# Tuning an antibody Fv against excinuclease ABC subunit C

Target: MNYFTYIIQSESTEKLYIGQTNNIQNRLLQHNSDISLSTKNKGPWKILFVKGFESRTEAILPEKKLKAFKNKQRILRWIELNSP

Starting binder: VH: QVQLQQSGAELAKPGASVNLSCKASGYTYNVNTLHWVKQRPGQGLEWIGYIIINVGLISYNQQFKDKATLTADKSSSTAYMQLSRLTYEDSSVYYCAREIYIRGSLYHIIAVWGTGTTVTVSS VL: DVLMTQIPLSLPVSLGDQASISCRSSQNITSSGGVSFLEWYLQKPGQSPKLLIYKGSNRASGVPDRFSGSGSGTDFTLKISRVEAEDLGVYYCFQNLSPPYTFGSGTKLEIK

Predicted structure:
């Protein structure tokens, strides 16, 4: 698994951020170091969901679907349905 | 029935290393996070760090980053902690503890604790 | 780092007494959404810690209603309305807002 779809939550604001990456360790470090503009000044961030895929194309699909919800409760529901 | 099984007591000499394990079972949430906590005899609790087993993502307390090395085996749902360059101050009980997600909430709690592994550093 | 200060360090009681334990954080640990990243644990002699309270005031499953948590921001309190023998041990507050996560020094609840 070389590519990941992830959902992180700000511990300070409870806001969600959805992304994909080929390096989850480094990407979370960027979010928590305020390097990423989309999550800057909203840390610290905790991983709420992560799923690996064989290709970037596969990882982008759930990212796009989750972003299209634009609704925190739908995202949380999706996490529950896609966790076990 | 979340369960944590910790490895047995360790006796080691100063300067040596030891490896502790914590096997998690019965929890089916996607994010599988285990914390490690130190308790010296008769003293309080110190957070060492966590590892997310399913991706190997790690966070260390800076005070422990040169003492403890966290790893995991996703297939067996087991977290490991190596303590290196042991001193008498490393003699402690080491707990692993598991995050549980509270459904309908964005809150994770450290709700399930292992029974601890005693490490004794003695010449 | 967020320092957690507990008062008192030792709390001698008689069975049936009320007990109150204070915990102060060096930084605000309540989010803008009103969520307090504060937990209380009890460690009975010879046992591992057990979660009592999360989010500052929510009782964990199986915890009797004589335990209550309150407070926000930097000041938090755990109260036990009527102490029972099974409540004896060391109580820790814990912040999980930002790494490194930190415990208070503990409060030993013991018989007078």
């Amino acid at each position: 698994m070389n590519y990941f779809t992830y959902i992180i939550q700000s511990e300070s604001t409870e806001k969600l951020y959805i992304g994909q990456t080929n390096n989850i360790q480094n990407r979370l470090l960027q979010h928590n170091s305020d390097i990423s503009l989309s999550t800057k000044n909203k840390g610290p961030w905790k991983i709420l969901f992560v799923k690996g895929f064989e290709s970037r194309t596969e990882a982008i699909l759930p990212e796009k679907k989750l972003k299209a919800f634009k609704n925190k409760q739908r995202i949380l529901r999706w996490i529950e349905l896609n966790s076990p | 029935q979340v369960q944590l099984q910790q490895s047995g007591a360790e006796l080691a000499k100063p300067g040596a290393s030891v490896n502790l394990s914590c096997k998690a079972s019965g929890y089916t949430y996607n994010v599988n996070t285990l914390h490690w906590v130190k308790q010296r005899p008769g003293q309080g609790l110190e957070w060492i760090g966590y590892i997310i087993i399913n991706v190997g993502l790690i966070s260390y307390n800076q005070q422990f980053k040169d003492k403890a090395t966290l790893t995991a085996d996703k297939s067996s749902s087991t977290a490991y902690m190596q303590l290196s360059r042991l001193t008498y101050e490393d003699s402690s009980v080491y707990y692993c503890a598991r995050e549980i997600y509270i459904r309908g909430s964005l809150y994770h709690i450290i709700a399930v604790w292992g029974t601890g592994t005693t490490v004794t550093v003695s010449s | 780092d967020v320092l957690m200060t507990q008062i008192p360090l030792s709390l001698p009681v008689s069975l049936g007494d009320q007990a109150s334990i204070s915990c102060r954080s060096s930084q605000n640990i309540t989010s803008s959404g009103g969520v307090s990243f504060l937990e209380w644990y009890l460690q009975k002699p010879g046992q591992s810690p057990k979660l009592l309270i999360y989010k500052g005031s929510n009782r964990a499953s199986g915890v009797p209603d004589r335990f209550s948590g309150s407070g926000s921001g930097t000041d938090f309190t755990l109260k036990i309305s009527r102490v029972e023998a099974e409540d004896l041990g060391v109580y820790y507050c814990f912040q999980n807002l930002s790494p490194p996560y930190t415990f208070g020094s503990g409060t030993k609840l013991e018989i007078k």

The target is excinuclease ABC subunit C, or possibly one domain of it, from the Bacteroidota/Chlorobiota group. The site spans the Lys46–Val50 strand, strand and loop residues from Gln9 to Glu14, helical residues including Ile24, Leu76 and Glu80, and loops around Pro44 and Ser83.

All structures and outcomes here come from computation, not experiment. Numbering is sequential along each chain. Binder residues are marked heavy or light, and all others belong to the target. Each round modifies the baseline, the best design so far. The starting design has no reliable pose, so its contacts are unknown.

## Round 1

Does changing heavy tyrosine 29 to lysine, in CDR-H1, help or harm binding?

Result: It harms predicted binding. Neither version docks convincingly, so no contacts explain why.

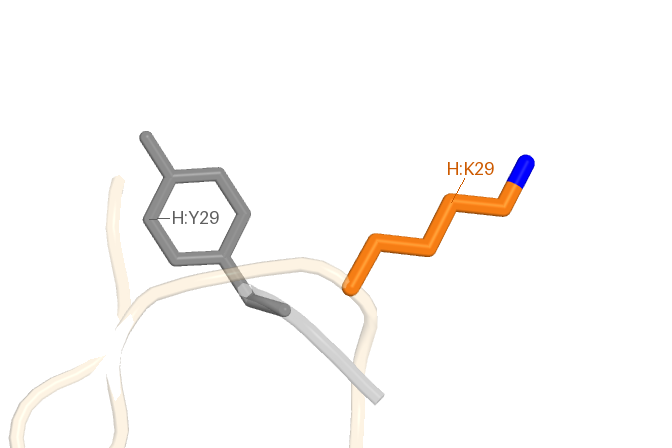
Heavy tyrosine 29 (gray) to lysine (orange), with no target residue (blue in other close-ups) near enough to draw. These views use one predicted model apiece and draw its polar contacts as dashes; the discussion ignores those that don't recur across predictions.

## Round 2

True or false: changing heavy asparagine 30 to phenylalanine, in CDR-H1, boosts affinity.

Result: False; predicted affinity falls. With an aromatic ring replacing the small amide, the pose remains uncertain.

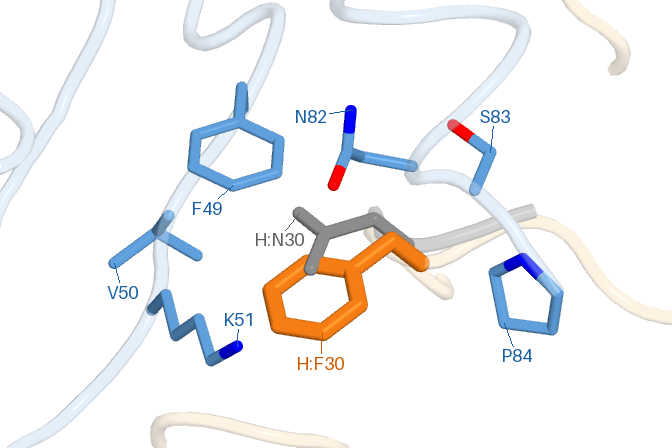
Heavy asparagine 30 to phenylalanine, with target Phe49, Val50 and Ser83.

## Round 3

What happens to binding on changing heavy histidine 108 to glutamate, in CDR-H3?

Result: It is predicted to weaken. Without a settled pose, the role of the added charge is unclear.

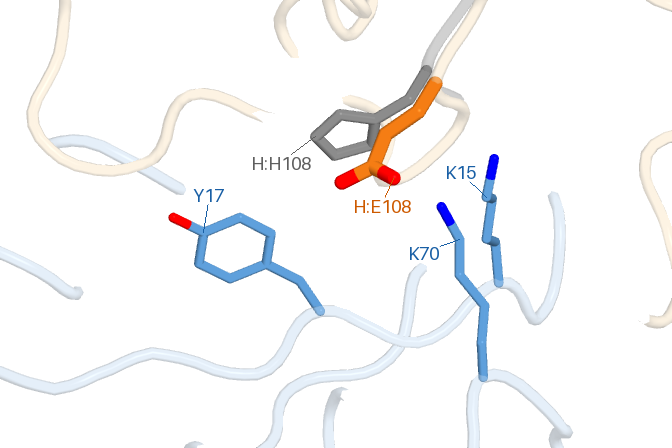
Heavy histidine 108 to glutamate, with target Lys15, Tyr17 and Lys70.

## Round 4

Does changing light tyrosine 101 to phenylalanine, removing a CDR-L3 hydroxyl, help or harm?

Result: It harms modelled binding, again with no dependable pose to interpret. The starting design remains the baseline.

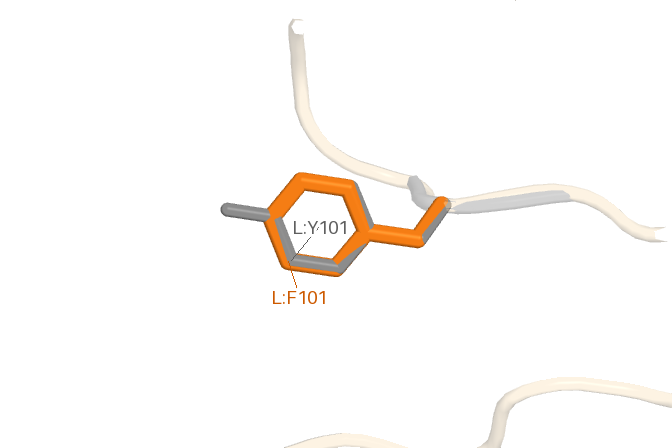
Light tyrosine 101 to phenylalanine, with no target residue near enough to draw.

## Round 5

True or false: changing heavy threonine 33 to tyrosine, in CDR-H1, raises affinity.

Result: True; predicted affinity rises sharply, and this becomes the baseline. A defined pose appears, with the ring against target Lys46 and a hydrogen bond to the Ile47 backbone. Tyrosine probably anchors the binder by combining a flat packing surface with a hydroxyl that reaches the strand.

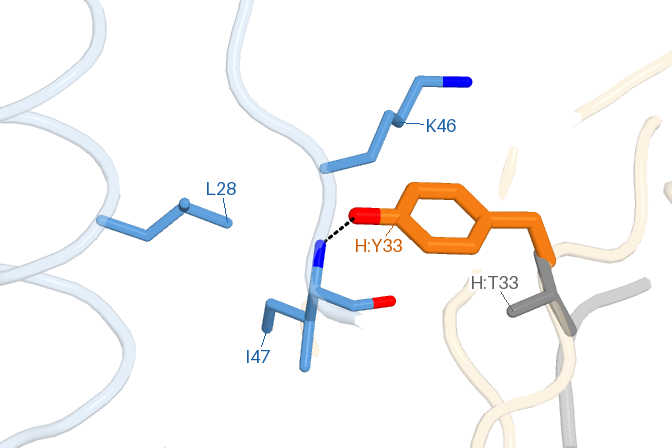
Heavy threonine 33 to tyrosine, with target Leu28, Lys46 and Ile47.

## Round 6

Two substitutions come together: heavy leucine 106 to glycine in CDR-H3 and light glycine 33 to tyrosine in CDR-L1. The leucine rests against target Gln9, Lys72 and Leu76, while light Gly33 has no lasting contact. What happens to binding?

Result: It is predicted to strengthen, and both substitutions join the baseline. Light Tyr33 meets target Thr13, while heavy Gly106 only grazes Gln9, Ser10 and Glu11. Heavy Arg103 gains contacts with Gln73 and Leu76, and the heavy Gly104 backbone bonds to Gln9, although heavy His108 leaves Leu48. A more flexible loop, the added ring or both could be responsible.

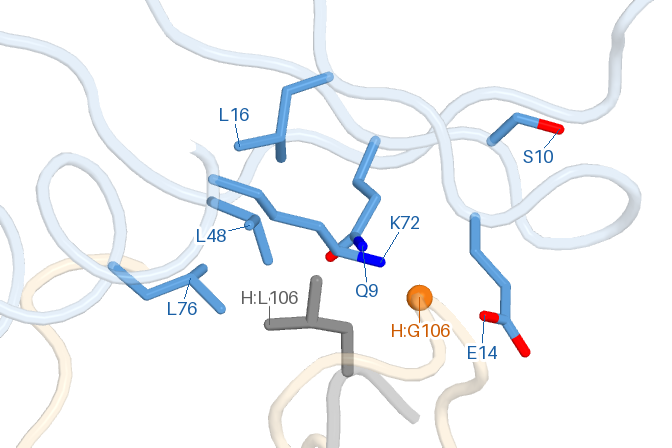
Heavy leucine 106 to glycine, with target Gln9, Ser10, Lys72 and Leu76.

## Round 7

Light Val35, in CDR-L1, sits against target Ser12. Does changing this valine 35 to glutamate help or harm?

Result: It greatly harms predicted binding, and the pose becomes unreliable. A negative charge may be unwelcome near target Glu11 and Glu14.

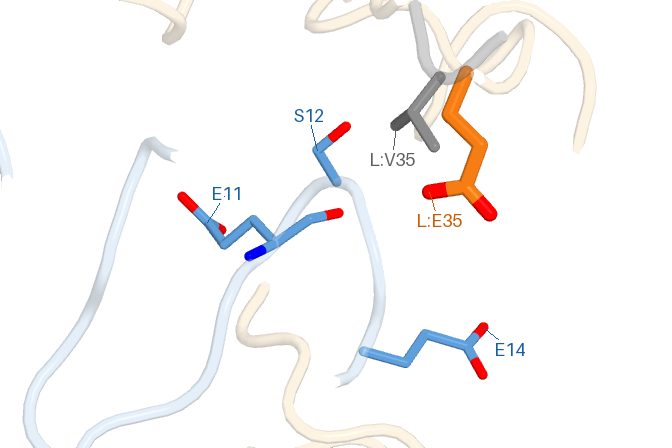
Light valine 35 to glutamate, overlaid on the earlier pose, with target Glu11, Ser12 and Glu14.

## Round 8

Heavy Tyr29 now lies against target Ile79 and Glu80. True or false: changing this tyrosine 29 to lysine boosts affinity in the present baseline.

Result: False; predicted affinity stays about level, and tyrosine is kept. Lysine only brushes Ser83 and Pro84, and heavy Arg103 comes away from Leu76. The lost packing apparently contributes little.

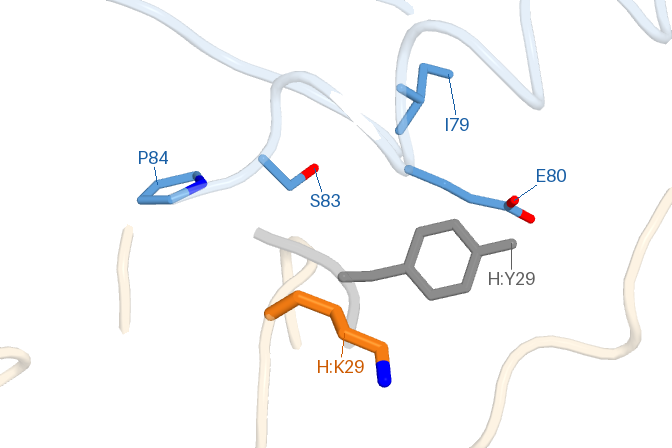
Heavy tyrosine 29 to lysine, with target Ile79, Glu80, Ser83 and Pro84.

## Round 9

Heavy Val31, in CDR-H1, nestles against target Ile47, Leu48 and Phe49. What happens on changing this valine 31 to tyrosine?

Result: Predicted binding drops steeply. Tyrosine keeps Ile47 and Leu48 but loses Phe49. The pose shifts, separating heavy Tyr29 from Ile79 and heavy Asn30 from Phe49. The ring is probably too bulky for this snug hydrophobic spot.

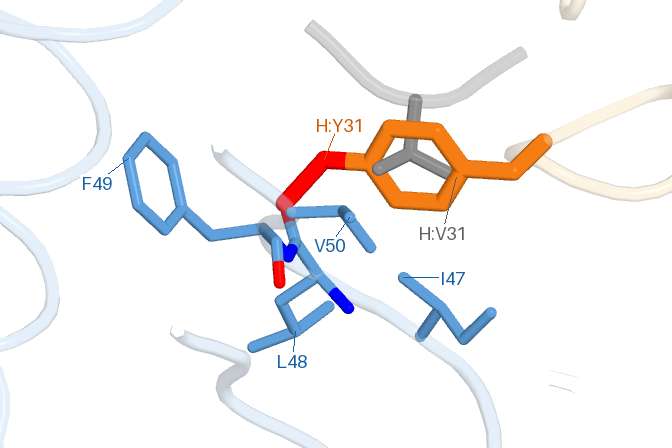
Heavy valine 31 to tyrosine, with target Ile47 through Val50.

## Round 10

Heavy Tyr33 contacts target Lys46 and bonds to the Ile47 backbone. Does changing this tyrosine 33 to glutamine help or harm?

Result: It severely harms computed binding. Glutamine hardly reaches Lys46, the Ile47 bond disappears, and CDR-H3 loses contacts with Leu76 and Gln9. A flexible amide seems a poor stand-in for the rigid ring and its hydroxyl.

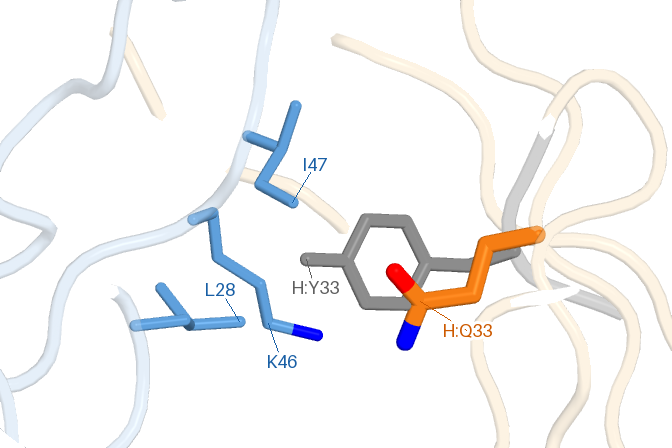
Heavy tyrosine 33 to glutamine, with target Leu28, Lys46 and Ile47.

## Round 11

Heavy Ser105, in CDR-H3, skims target Gln9, Ser10 and Glu14. True or false: changing this serine 105 to aspartate improves affinity.

Result: False; modelled affinity is about the same, and the baseline stands. Aspartate only grazes Glu14. Heavy Gly104 loses backbone hydrogen bonds to Gln9 and Lys72, while heavy Arg103 and heavy His108 gain bonds to the Gln73 backbone and Glu11, respectively. These changes may cancel out.

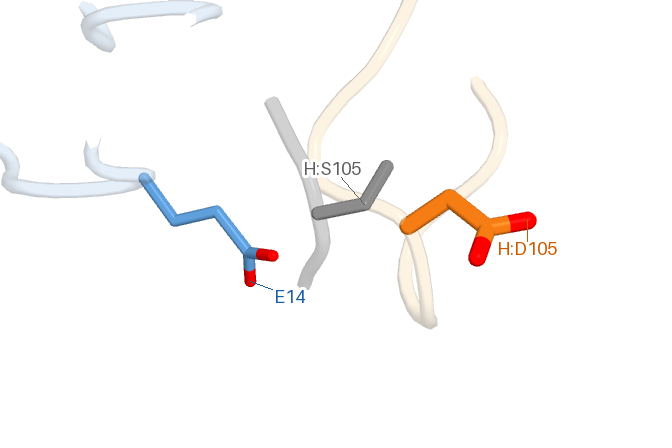
Heavy serine 105 to aspartate, with target Glu14.

## Round 12

This round pairs heavy serine 105 to threonine with heavy histidine 108 to phenylalanine. The serine makes only glancing contacts, while the histidine leans on target Lys46 and bonds through its backbone to Glu11. What happens to binding?

Result: It is predicted to fall sharply. Threonine brushes Leu76, and phenylalanine lies against Lys46 and Leu48 without the Glu11 bond. The pose shifts, moving heavy Tyr101 from Gln9 and Leu48 to Glu80. That rearrangement may be the cost, but neither substitution is tested alone.

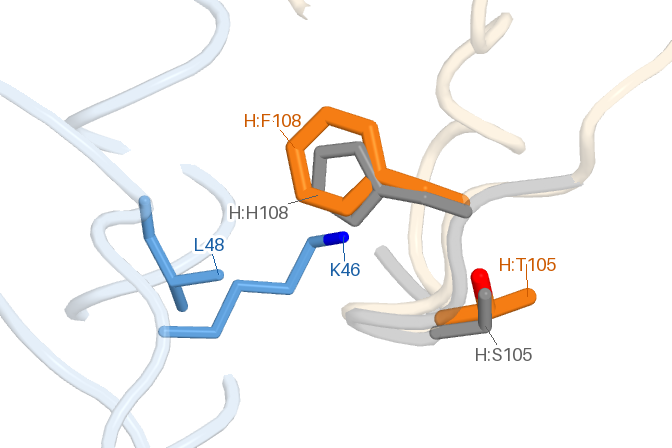
Heavy histidine 108 to phenylalanine and heavy serine 105 to threonine, with target Lys46 and Leu48.

## Round 13

Heavy Asn30 touches target Phe49 and Ser83, hydrogen-bonds to the Val50 backbone, and bonds through its own backbone to Ser83. Does changing this asparagine 30 to serine help or harm?

Result: Neither, really; predicted binding is similar, and the baseline is unchanged. Serine retains only packing against Ser83, suggesting that asparagine's other contacts bring little net benefit.

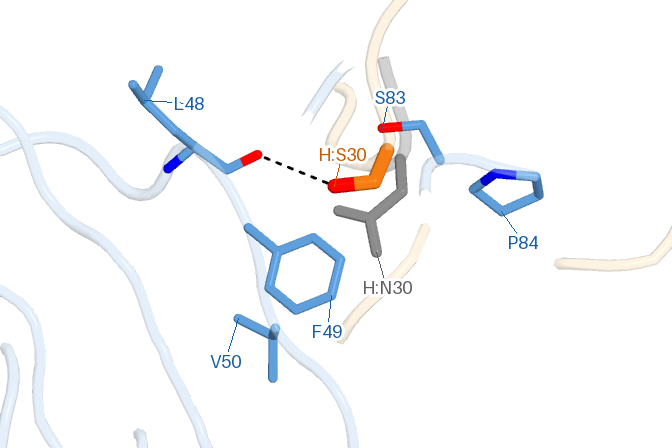
Heavy asparagine 30 to serine, with target Phe49, Val50 and Ser83.

## Round 14

Heavy His108 contacts target Glu11 and Lys46, while light Asn96, in CDR-L3, has no consistent target partner. True or false: heavy histidine 108 to phenylalanine plus light asparagine 96 to aspartate boosts affinity.

Result: False; predicted affinity is far lower. Aspartate scarcely meets Glu11. Phenylalanine again contacts Lys46 and Leu48 and loses the Glu11 bond, while a shifted pose takes heavy Tyr101 off Gln9. The resemblance to round 12 casts suspicion on phenylalanine without isolating it.

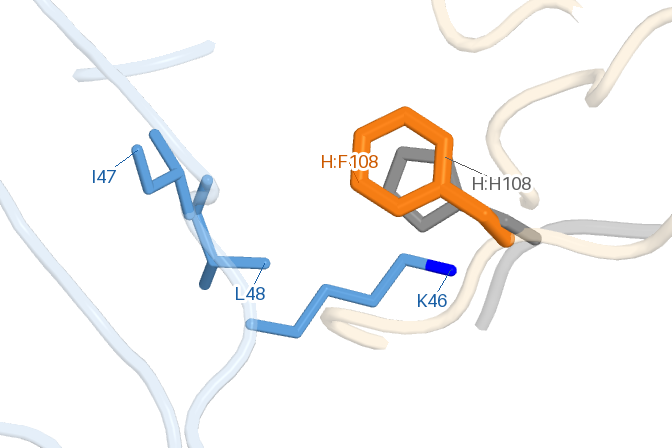
Heavy histidine 108 to phenylalanine, with target Lys46, Ile47 and Leu48.

## Round 15

Heavy Gly106 lightly touches target Gln9, Ser10 and Glu11. What happens on changing this glycine 106 to aspartate?

Result: Binding is expected to weaken. Aspartate forms a salt bridge with Lys72, and light Lys55 forms one with Glu14. However, the aspartate also sits near the negative Glu14, and CDR-H3 loses backbone bonds to Gln9, Lys72 and Glu11. Repulsion and loop disturbance plausibly outweigh the gains.

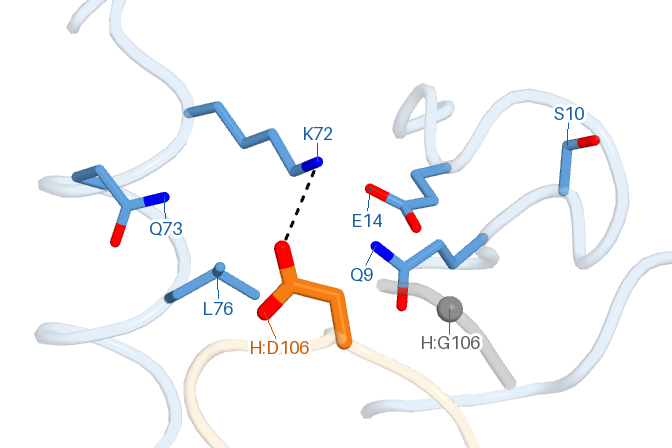
Heavy glycine 106 to aspartate, with target Gln9, Glu14 and Lys72.

## Round 16

Heavy Tyr33 engages target Lys46 and Ile47, and heavy Glu99, in CDR-H3, forms a salt bridge with that lysine. Does heavy tyrosine 33 to tryptophan plus heavy glutamate 99 to glutamine help or harm?

Result: The pair greatly harms predicted binding, leaving no trustworthy pose. One substitution enlarges the ring and removes its hydroxyl, and the other removes the charge facing Lys46. Either could unseat the binder.

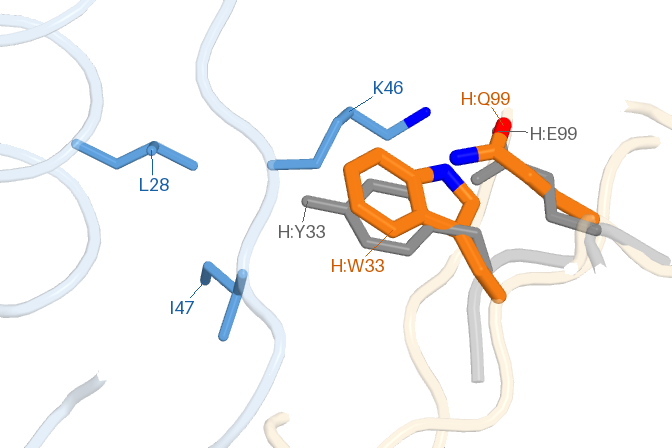
Heavy tyrosine 33 to tryptophan and heavy glutamate 99 to glutamine, overlaid on the earlier pose, with target Leu28, Lys46 and Ile47.

## Round 17

True or false: changing heavy tyrosine 33 to glutamate, replacing the ring beside target Lys46 and Ile47, raises affinity.

Result: False; computed affinity declines. Glutamate lies along Lys46 and forms a salt bridge with it, but lacks the Ile47 backbone bond. Charge pairing may compensate in part, since the loss is smaller than with glutamine.

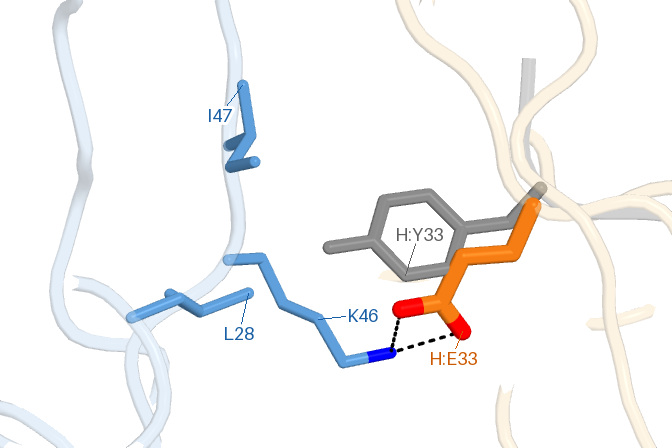
Heavy tyrosine 33 to glutamate, with target Leu28, Lys46 and Ile47.

## Round 18

Heavy Asn30 contacts target Phe49, Val50 and Ser83. What happens on changing this asparagine 30 to glycine?

Result: Predicted binding improves, and the substitution is kept. Glycine retains only the backbone bond to Ser83. Heavy Tyr29 gains a hydrogen bond to the Leu76 backbone and heavy Leu57 meets Ile24, although heavy Arg103 loses packing against Glu80 and heavy Gly104 its bond to Gln9. Glycine's flexibility may let neighboring residues settle more favorably.

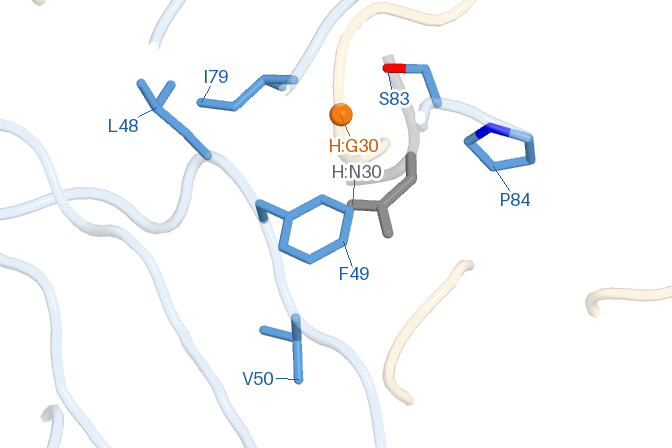
Heavy asparagine 30 to glycine, with target Phe49, Val50, Ile79 and Ser83.

## The resulting design

The best design combines heavy threonine 33 to tyrosine, heavy leucine 106 to glycine, light glycine 33 to tyrosine and heavy asparagine 30 to glycine. It is predicted to bind far better than the start, with a confidently modelled interface.

Final binder: VH: QVQLQQSGAELAKPGASVNLSCKASGYTYGVNYLHWVKQRPGQGLEWIGYIIINVGLISYNQQFKDKATLTADKSSSTAYMQLSRLTYEDSSVYYCAREIYIRGSGYHIIAVWGTGTTVTVSS VL: DVLMTQIPLSLPVSLGDQASISCRSSQNITSSYGVSFLEWYLQKPGQSPKLLIYKGSNRASGVPDRFSGSGSGTDFTLKISRVEAEDLGVYYCFQNLSPPYTFGSGTKLEIK

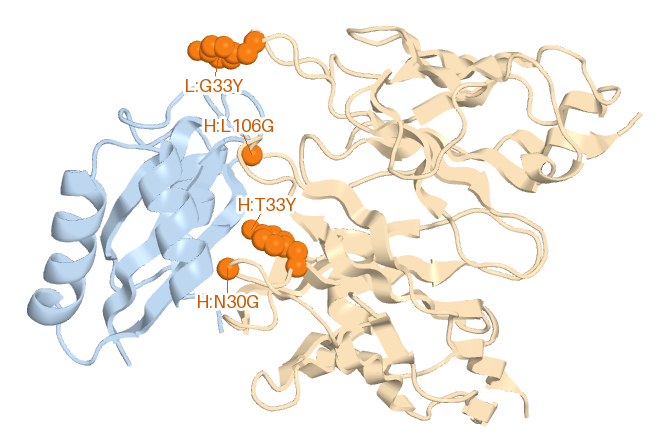
The final complex, with the target pale blue, the binder pale orange and the changed side chains as orange spheres.

## What this target wants

The predictions favor a close fit along the target's Lys46–Val50 strand. Tyrosine at heavy 33 supplies ring packing and a hydrogen bond to the backbone, while a compact hydrophobic residue suits heavy 31. Heavy Glu99 and heavy His108 also engage Lys46, though their separate contributions to this pose are unresolved.

Around that core, the models favor glycine at heavy 30, and glycine at heavy 106 together with tyrosine at light 33. They prefer valine to an acid at light 35, beside the target's Glu11–Glu14 stretch. Heavy 29 and heavy 105 appear more tolerant once the binder is docked.

The predictions disfavor bulk at heavy 31, the tested replacements for heavy Tyr33, negative charge at light 35 or heavy 106, and both combinations containing heavy Phe108. Here, a new salt bridge does not make up for the modelled fit it disturbs.